The target is the RNA-binding protein KhpA from Clostridia, or possibly one domain of it: MADLNKLLTDISRSIVDDPDGVTVTEISNENGTVCFELNVSENDVGKVIGRHGRIAKAIRMVMKAAASTEGKRVSVDIR

The starting antibody Fv, numbered sequentially along each chain, is: VH: QVQLQQSGAELVRPGTSVKISCKASGYALLGYHIGWVKQRPGHGLEWIGDIIIVDGETNYNEKFKGKATLTADTSSSTAYMQLSSLTSEDSAVYFCATRVGDYVYWGQGTTLTVSS VL: DIQMTQSSSSFSVSLGDRTTITCKASEDIKNRLAWFQQKPGNAPRLLISGGSTLATGVPSRFSGSGSGKDYTLSITSLQTEDVATYYCQQDRRRPYTFGGGTKLEIK

Predicted structure:
């Protein structure tokens, strides 16, 4: 079983300056959809979002692919 | 420095459509959900839906499916809400808003008046 | 959909007094509750997030409490600038619904 929380956490920690400021919270897990809330340190928001939002889009695409291999859907809210 | 700037007031006839814009200043907002809220006098606040500007992903309140269509343009950092088949029930102030950490940023509101 | 109920639509309260505004959810929202203040002609202003976290720049006379389905906004030492309508909103799951609002007036 893929650990979607760990995956999102590991990706996020790998691209920020403050890995200890990364938290991933499961908001809900209903009807085959799991929703995560991603928090990072204020100075790291730009790294997670990326220029023109491209990093955030890439993170969401990877998470959707990983969830799909488990027959699940995933949503990531960046906070 | 973060700001949501909405388009101006609209006065329109029933049965037409209108498109309200919400420009996000601060490129970090492109990866956050931009929500839309309706406020009619005496009816409080209603959440319409949200959209992520960078990929166009939308979520709708079932009440507003068929009424509201949310779109976005990444290059202009702008979210849009189109309201169709307008009636007097659509006369309201419409807000865009986004939550970033412990902050919530609101646009200034767009007043829509549907008059026969 | 999660229904949010604010049982009182309006209060009249004396300057300097304490008042509370309540908000009840139809199911456990796990502290995913915000309180907003809105004055006529303005966008709402965040007061409290997460049920109890005071937003930056909000006077400490505002506080939030509660858990599960039942939440309370407290205002101590009421000031004239506190005349406004107060809304709760849940962000536990979409659609992110609001309470009906509570209008606060000074006697």
């Amino acid at each position: 079983m893929a650990d979607l929380n760990k995956l999102l956490t590991d990706i996020s920690r790998s691209i920020v300056d403050d890995p200890d400021g990364v938290t991933v919270t499961e908001i809900s897990n209903e009807n085959g959809t799991v929703c995560f809330e991603l928090n990072v340190s204020e100075n790291d928001v730009g790294k997670v979002i990326g220029r023109h939002g491209r990093i955030a889009k890439a993170i969401r695409m990877v998470m959707k692919a990983a969830a799909s291999t488990e027959g699940k859907r995933v949503s990531v809210d960046i906070r | 420095q973060v700001q949501l700037q909405q388009s101006g007031a609209e006065l329109v006839r029933p049965g037409t459509s209108v498109k309200i814009s919400c420009k996000a200043s601060g490129y970090a907002l492109l990866g956050y959900h931009i929500g839309w809220v309706k406020q009619r006098p005496g009816h409080g606040l209603e959440w319409i839906g949200d959209i992520i500007i960078v990929d166009g992903e939308t979520n709708y309140n079932e009440k507003f499916k068929g009424k509201a269509t949310l779109t976005a343009d990444t290059s202009s950092s702008t979210a849009y809400m189109q309201l169709s088949s307008l009636t007097s029930e659509d006369s309201a102030v419409y807000f865009c808003a986004t939550r970033v950490g412990d902050y919530v940023y609101w646009g200034q509101g767009t007043t829509l008046t549907v008059s026969s | 959909d999660i229904q949010m109920t604010q049982s009182s639509s309006s209060f009249s309260v004396s300057l300097g007094d304490r008042t509370t505004i309540t908000c009840k959810a139809s199911e456990d929202i796990k502290n995913r509750l915000a309180w907003f203040q809105q004055k006529p002609g303005n966008a709402p202003r965040l007061l409290i997030s997460g049920g109890s976290t005071l937003a930056t720049g909000v006077p400490s006379r505002f506080s939030g409490s509660g858990s599960g389905k039942d939440y309370t906004l407290s205002i101590t030492s009421l000031q004239t600038e506190d005349v406004a309508t107060y809304y709760c909103q849940q962000d536990r799951r979409r659609p992110y619904t609001f309470g009906g609002g509570t209008k606060l007036e000074i006697k």

All structures and binding effects described here are computational predictions, not measurements.

The first design changes VH glycine 31 to alanine and VH isoleucine 52 to glutamine. Its predicted affinity declines relative to the starting Fv, which remains the current lead. In the lead, both residues meet target helix residue Arg60, Gly31 through a backbone hydrogen bond and Ile52 through packing. The variant has no reliable bound model, so crowding by the added methyl group and loss of a hydrophobic contact are only possible explanations.

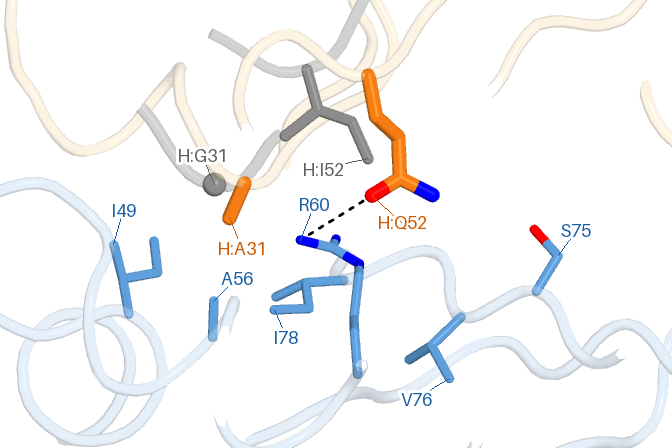
VH glycine 31 to alanine and isoleucine 52 to glutamine near target Ile49, Ala56 and Arg60, with old side chains gray, new ones orange and target residues blue. Throughout, dashed lines are the polar contacts of just the one model drawn; the text goes by what most predictions agree on, which may be fewer bonds.

Carrying VH arginine 99 to tyrosine and VL arginine 94 to asparagine, the next design forms a weaker predicted interaction than the current lead. VH Arg99 lies against target Arg79 despite their like charges, while VL Arg94 forms a salt bridge with target Asp77. The variant cannot be placed with confidence, but losing that bridge may outweigh any relief of repulsion.

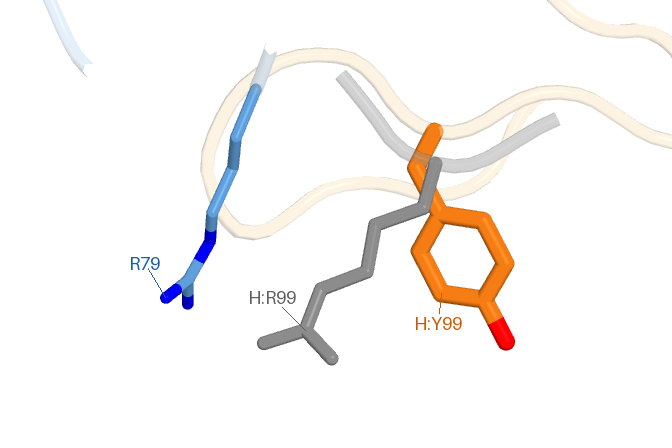
VH arginine 99 to tyrosine, laid onto the lead's pose beside target Arg79.

With VH glycine 101 to arginine and VL arginine 92 to tyrosine, the modelled hold on the target is firmer, and this design becomes the current lead. Gly101 in CDR-H3 only grazes target Arg79. Arginine is long enough to hydrogen-bond to the backbones of target Val40 and Arg79 and to pack against Glu42. VL Tyr92 rests on target Ile27, replacing a backbone hydrogen bond. Either substitution could supply the gain.

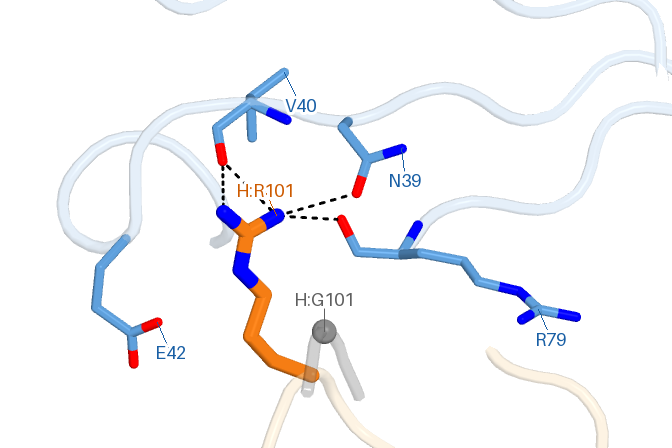
VH glycine 101 to arginine beside target Val40, Glu42 and Arg79.

Changing VH tyrosine 103 to glutamine and VL aspartate 91 to threonine leaves computed affinity on par with the current lead, which is kept. Neither residue at VH 103 makes steady contact. Thr91 gives up a salt bridge and a backbone hydrogen bond to target Arg79, while VH Tyr32 gains packing on target Ile78. The bridge appears dispensable, or at least easily compensated.

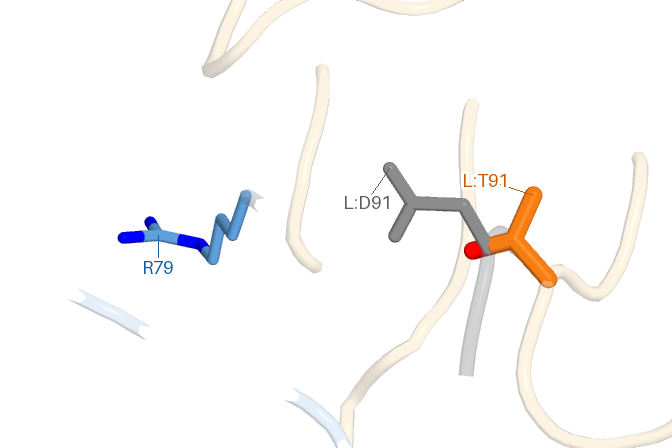
VL aspartate 91 to threonine beside target Arg79.

A design with VH alanine 28 to tyrosine and VL arginine 93 to lysine is predicted to interact more strongly and takes over as the current lead. Alanine in CDR-H1 scarcely reaches target Ile49, whereas the tyrosine ring covers both Ile49 and Gly46, a helix position with no side chain to obstruct it. VL Lys93 trades a backbone hydrogen bond to target Ile27 for packing. The added hydrophobic contact is a plausible, though not isolated, cause.

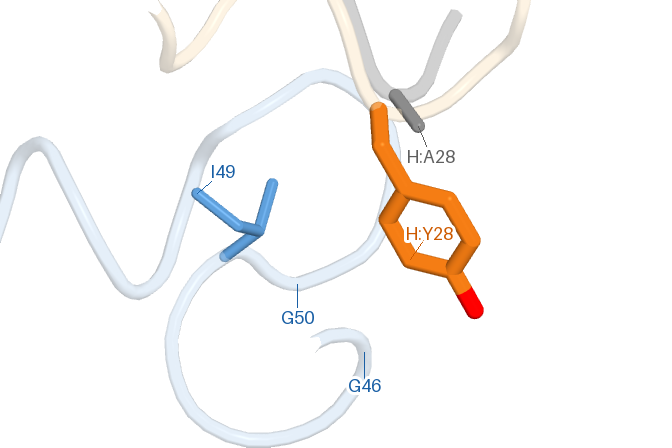
VH alanine 28 to tyrosine beside target Gly46, Ile49 and Gly50.

After VH tyrosine 27 to histidine and VL tyrosine 92 to leucine, the predicted hold is neither firmer nor looser, so the current lead stands. His27 keeps the packing on target Arg51 and adds both packing and a backbone hydrogen bond with target His52. Leu92 retains little of the contact with target Ile27. The two effects may cancel, or both may be small.

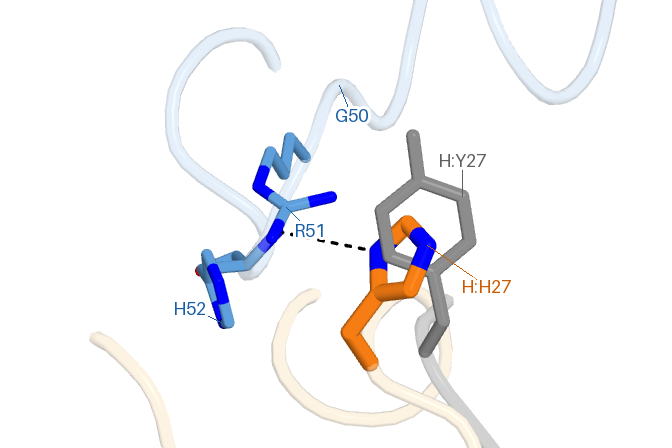
VH tyrosine 27 to histidine beside target Arg51 and His52.

In silico, VH glycine 31 to glutamine with VH glutamate 57 to valine lowers affinity sharply, and the current lead is retained. Valine cannot reproduce the salt bridge from Glu57 to target Lys64. Glutamine adds bulk where the binder's backbone bonds to target Arg60. No dependable pose emerges, but this design and the earlier alanine variant both suggest that position 31 has little room.

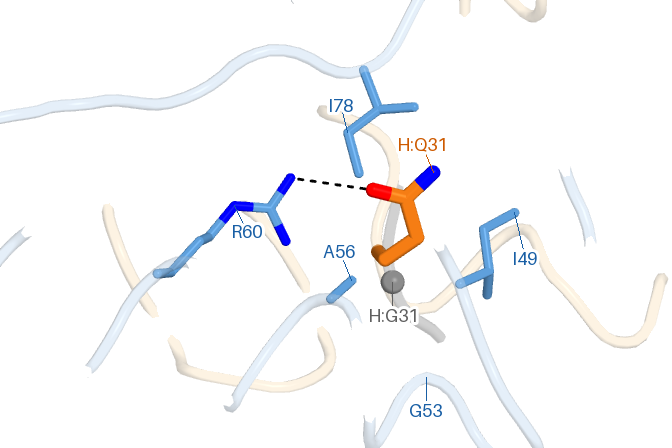
VH glycine 31 to glutamine near target Ile49, Ala56 and Arg60.

Carrying VH arginine 101 to threonine and VL tyrosine 96 to glutamine, the binder forms a much weaker modelled interaction and is set aside. The short threonine loses the hydrogen bonds to the target's Val40 and Arg79 backbone and only brushes Glu42 and Val45. Gln96 loses tyrosine's hydrogen bond to target Asp77. Extra packing by VH Tyr28 and Tyr32 apparently cannot make up for these losses.

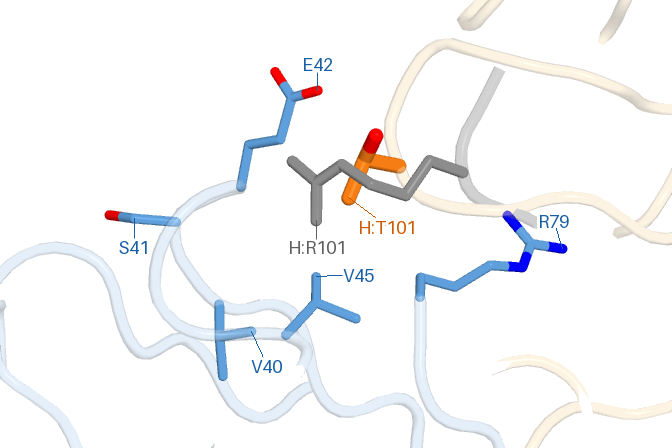
VH arginine 101 to threonine beside target Val40, Glu42, Val45 and Arg79.

Judged against the current lead, a design with VH tyrosine 28 to valine and VH arginine 101 to glycine has about the same predicted hold and is not adopted. Glycine gives up nearly all of arginine's contacts. However, Val28 packs on target Val45 and Ile49, and VH Tyr27 gains contact with target Gly46, Ile49 and Gly50. Arg101 is therefore not indispensable, perhaps because repacking of CDR-H1 compensates.

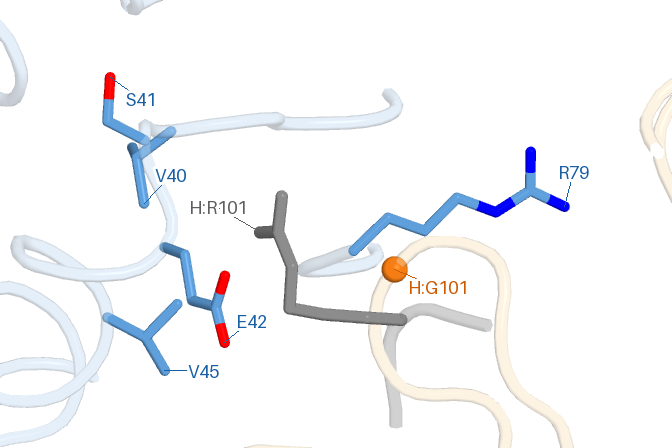
VH arginine 101 to glycine beside target Val40, Glu42, Val45 and Arg79.

Combining VH tyrosine 32 to histidine with VH arginine 101 to threonine reduces computed affinity, leaving the current lead in place. His32 still packs on target Ile49, though with a smaller, more polar ring. Thr101 again forfeits the backbone hydrogen bonds. Since glycine is tolerated in the previous design, lost bonds may not be the whole explanation: threonine's branching or the accompanying substitution could matter.

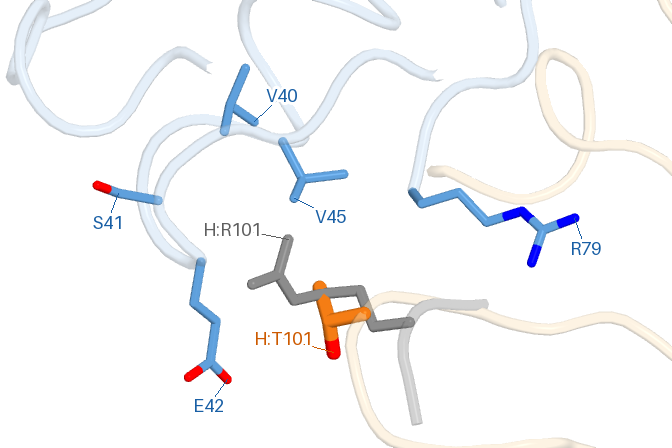
VH arginine 101 to threonine near target Val40, Ser41, Glu42 and Arg79.

With VH leucine 30 to glutamine and VH histidine 33 to alanine, the predicted interaction is much stronger, making this design the current lead. Gln30 packs on target His52 as leucine does, while Ala33 withdraws from target Asp77. VH Asp55 gains a salt bridge to target Lys64, but hydrogen bonds from VH Arg101 to target Arg79 and VL Tyr96 to target Asp77 disappear. The contacts do not readily explain so large a gain, although removing histidine's bulk may let the loops settle better.

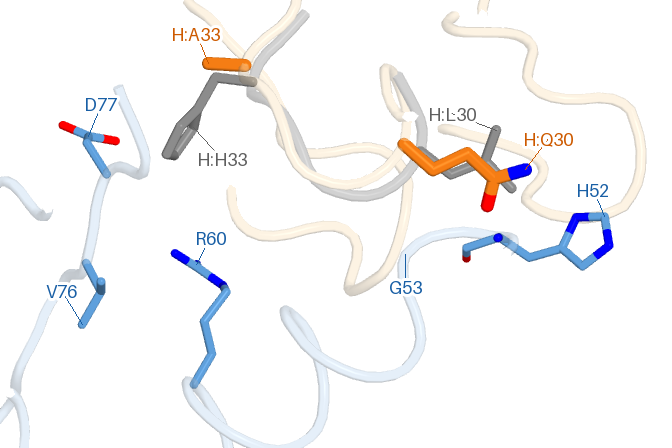
VH leucine 30 to glutamine and histidine 33 to alanine near target His52, Arg60 and Asp77.

VL aspartate 91 to asparagine with VL tyrosine 92 to leucine gives a firmer modelled hold, and both substitutions pass into the current lead. Asn91 lets go of target Arg79, and Leu92 hardly meets target Ile27. New salt bridges form instead, from VH Asp102 to target Arg79 and from VL Lys93 to target Glu30. Because Leu92 also appears in an earlier design with no net gain, the benefit may depend on this rearrangement of charge partners.

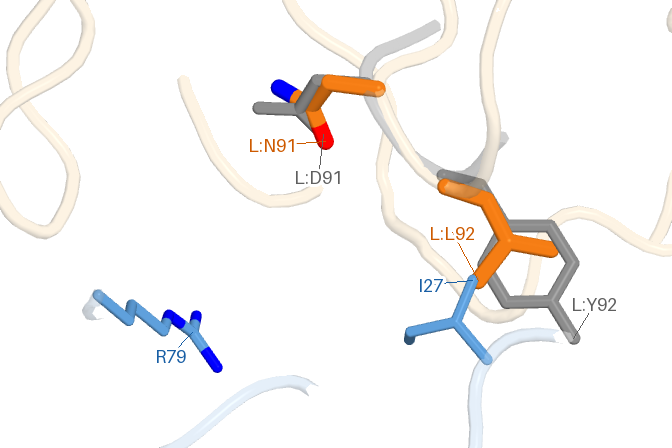
VL aspartate 91 to asparagine and tyrosine 92 to leucine beside target Ile27 and Arg79.

Predicted affinity falls far below that of the current lead with VH tyrosine 28 to serine and VL arginine 94 to tryptophan, so neither is kept. Serine is too small to match Tyr28's coverage of target Gly46, Ile49 and Gly50, and tryptophan cannot form the salt bridge to target Asp77. The variant's binding mode is uncertain, and either loss could be responsible.

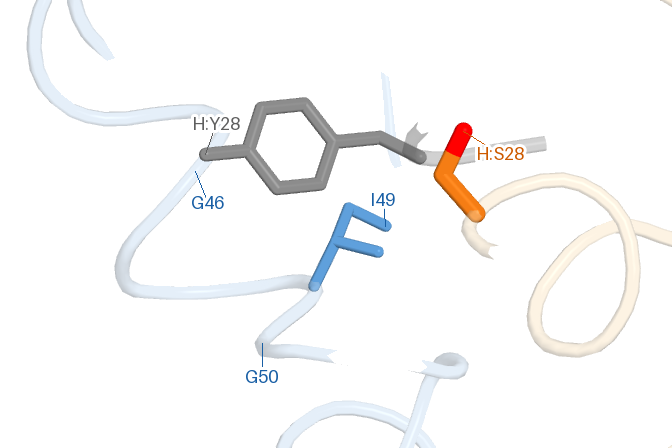
VH tyrosine 28 to serine beside target Gly46, Ile49 and Gly50.

Carrying VH isoleucine 52 to valine and VH valine 54 to tyrosine, the binder forms a far weaker computed interaction, and the current lead stays. Val52 still packs on target Arg60, and Tyr54 extends valine's contacts with target Gly53 and Lys57 to His52 and Arg54. Yet VH Asp55 loses its packing on target Arg60 and its bridge to Lys64. The reshaped CDR-H2 may gain surface at the cost of a more valuable charge pair.

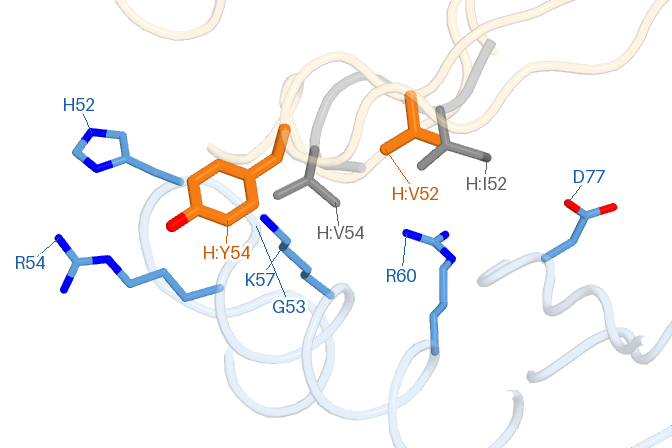
VH isoleucine 52 to valine and valine 54 to tyrosine beside target His52, Gly53, Lys57 and Arg60.

With VH tyrosine 32 to histidine and VL leucine 92 to isoleucine, the predicted hold is much looser, and the design is dropped. Tyr32 now packs on target Ile49, Ile78 and Arg79 and hydrogen-bonds to the Arg79 backbone. Histidine offers only a bond to the target's Ile78 backbone. Both residues at VL 92 make marginal contact, which makes the loss of tyrosine the likelier cause.

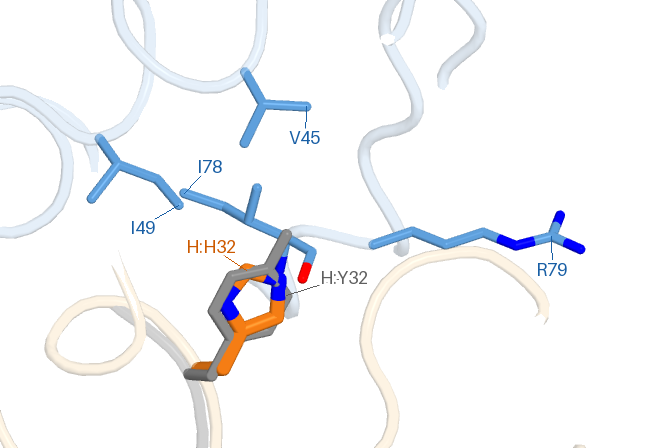
VH tyrosine 32 to histidine beside target Ile49, Ile78 and Arg79.

In silico, VH isoleucine 52 to glutamate with VL arginine 32 to glutamate brings a steep decline in affinity, and the current lead is unchanged. Although both glutamates replace residues near target arginines, one removes isoleucine's packing on Arg60, and the other turns a salt bridge with target Glu37 into a potential repulsion. Without a trustworthy pose, these explanations remain tentative.

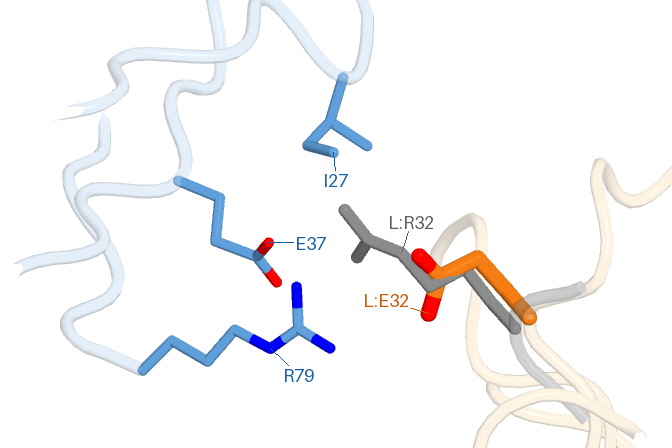
VL arginine 32 to glutamate, laid onto the lead's pose beside target Glu37 and Arg79.

The best design overall carries VH Tyr28, Gln30, Ala33 and Arg101 with VL Asn91, Leu92 and Lys93. It is predicted to bind far better than the starting Fv, with a confidently modelled interface.

Its sequence is: VH: QVQLQQSGAELVRPGTSVKISCKASGYYLQGYAIGWVKQRPGHGLEWIGDIIIVDGETNYNEKFKGKATLTADTSSSTAYMQLSSLTSEDSAVYFCATRVRDYVYWGQGTTLTVSS VL: DIQMTQSSSSFSVSLGDRTTITCKASEDIKNRLAWFQQKPGNAPRLLISGGSTLATGVPSRFSGSGSGKDYTLSITSLQTEDVATYYCQQNLKRPYTFGGGTKLEIK

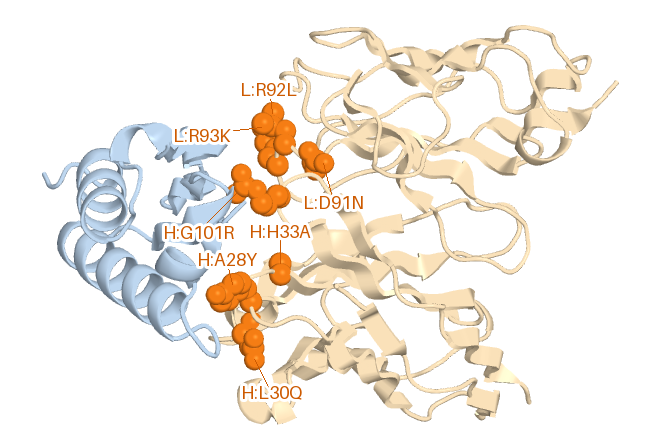
The final complex, with the target pale blue, the binder pale orange and side chains that differ from the start as orange spheres.

The predictions favor hydrophobic cover around target Ile49: tyrosine at VH 32, which also reaches target Ile78 and Arg79, and tyrosine or possibly valine at VH 28. Along the helix bearing target Arg60 and Lys64, they favor glycine at VH 31, isoleucine at VH 52, a compact valine at VH 54, and acidic residues at VH 55 and 57. Glutamine at VH 30 together with a small residue at VH 33 also suits this target.

The target's acidic residues call for positive partners: VL Arg94 for Asp77, VL Arg32 and VH Arg99 for Glu37, and VL Lys93 for Glu30. Target Arg79 is served by an acid at VH 102 and by a long, though not essential, arginine at VH 101 that bonds to its backbone.

The predictions argue against enlarging VH 31 or 54, placing polar residues at VH 52, using serine at VH 28, histidine at VH 32 or threonine at VH 101, and removing the charge at VH 57, VL 32 or VL 94. Because every substitution is tested with a partner, these preferences are inferences from pairs.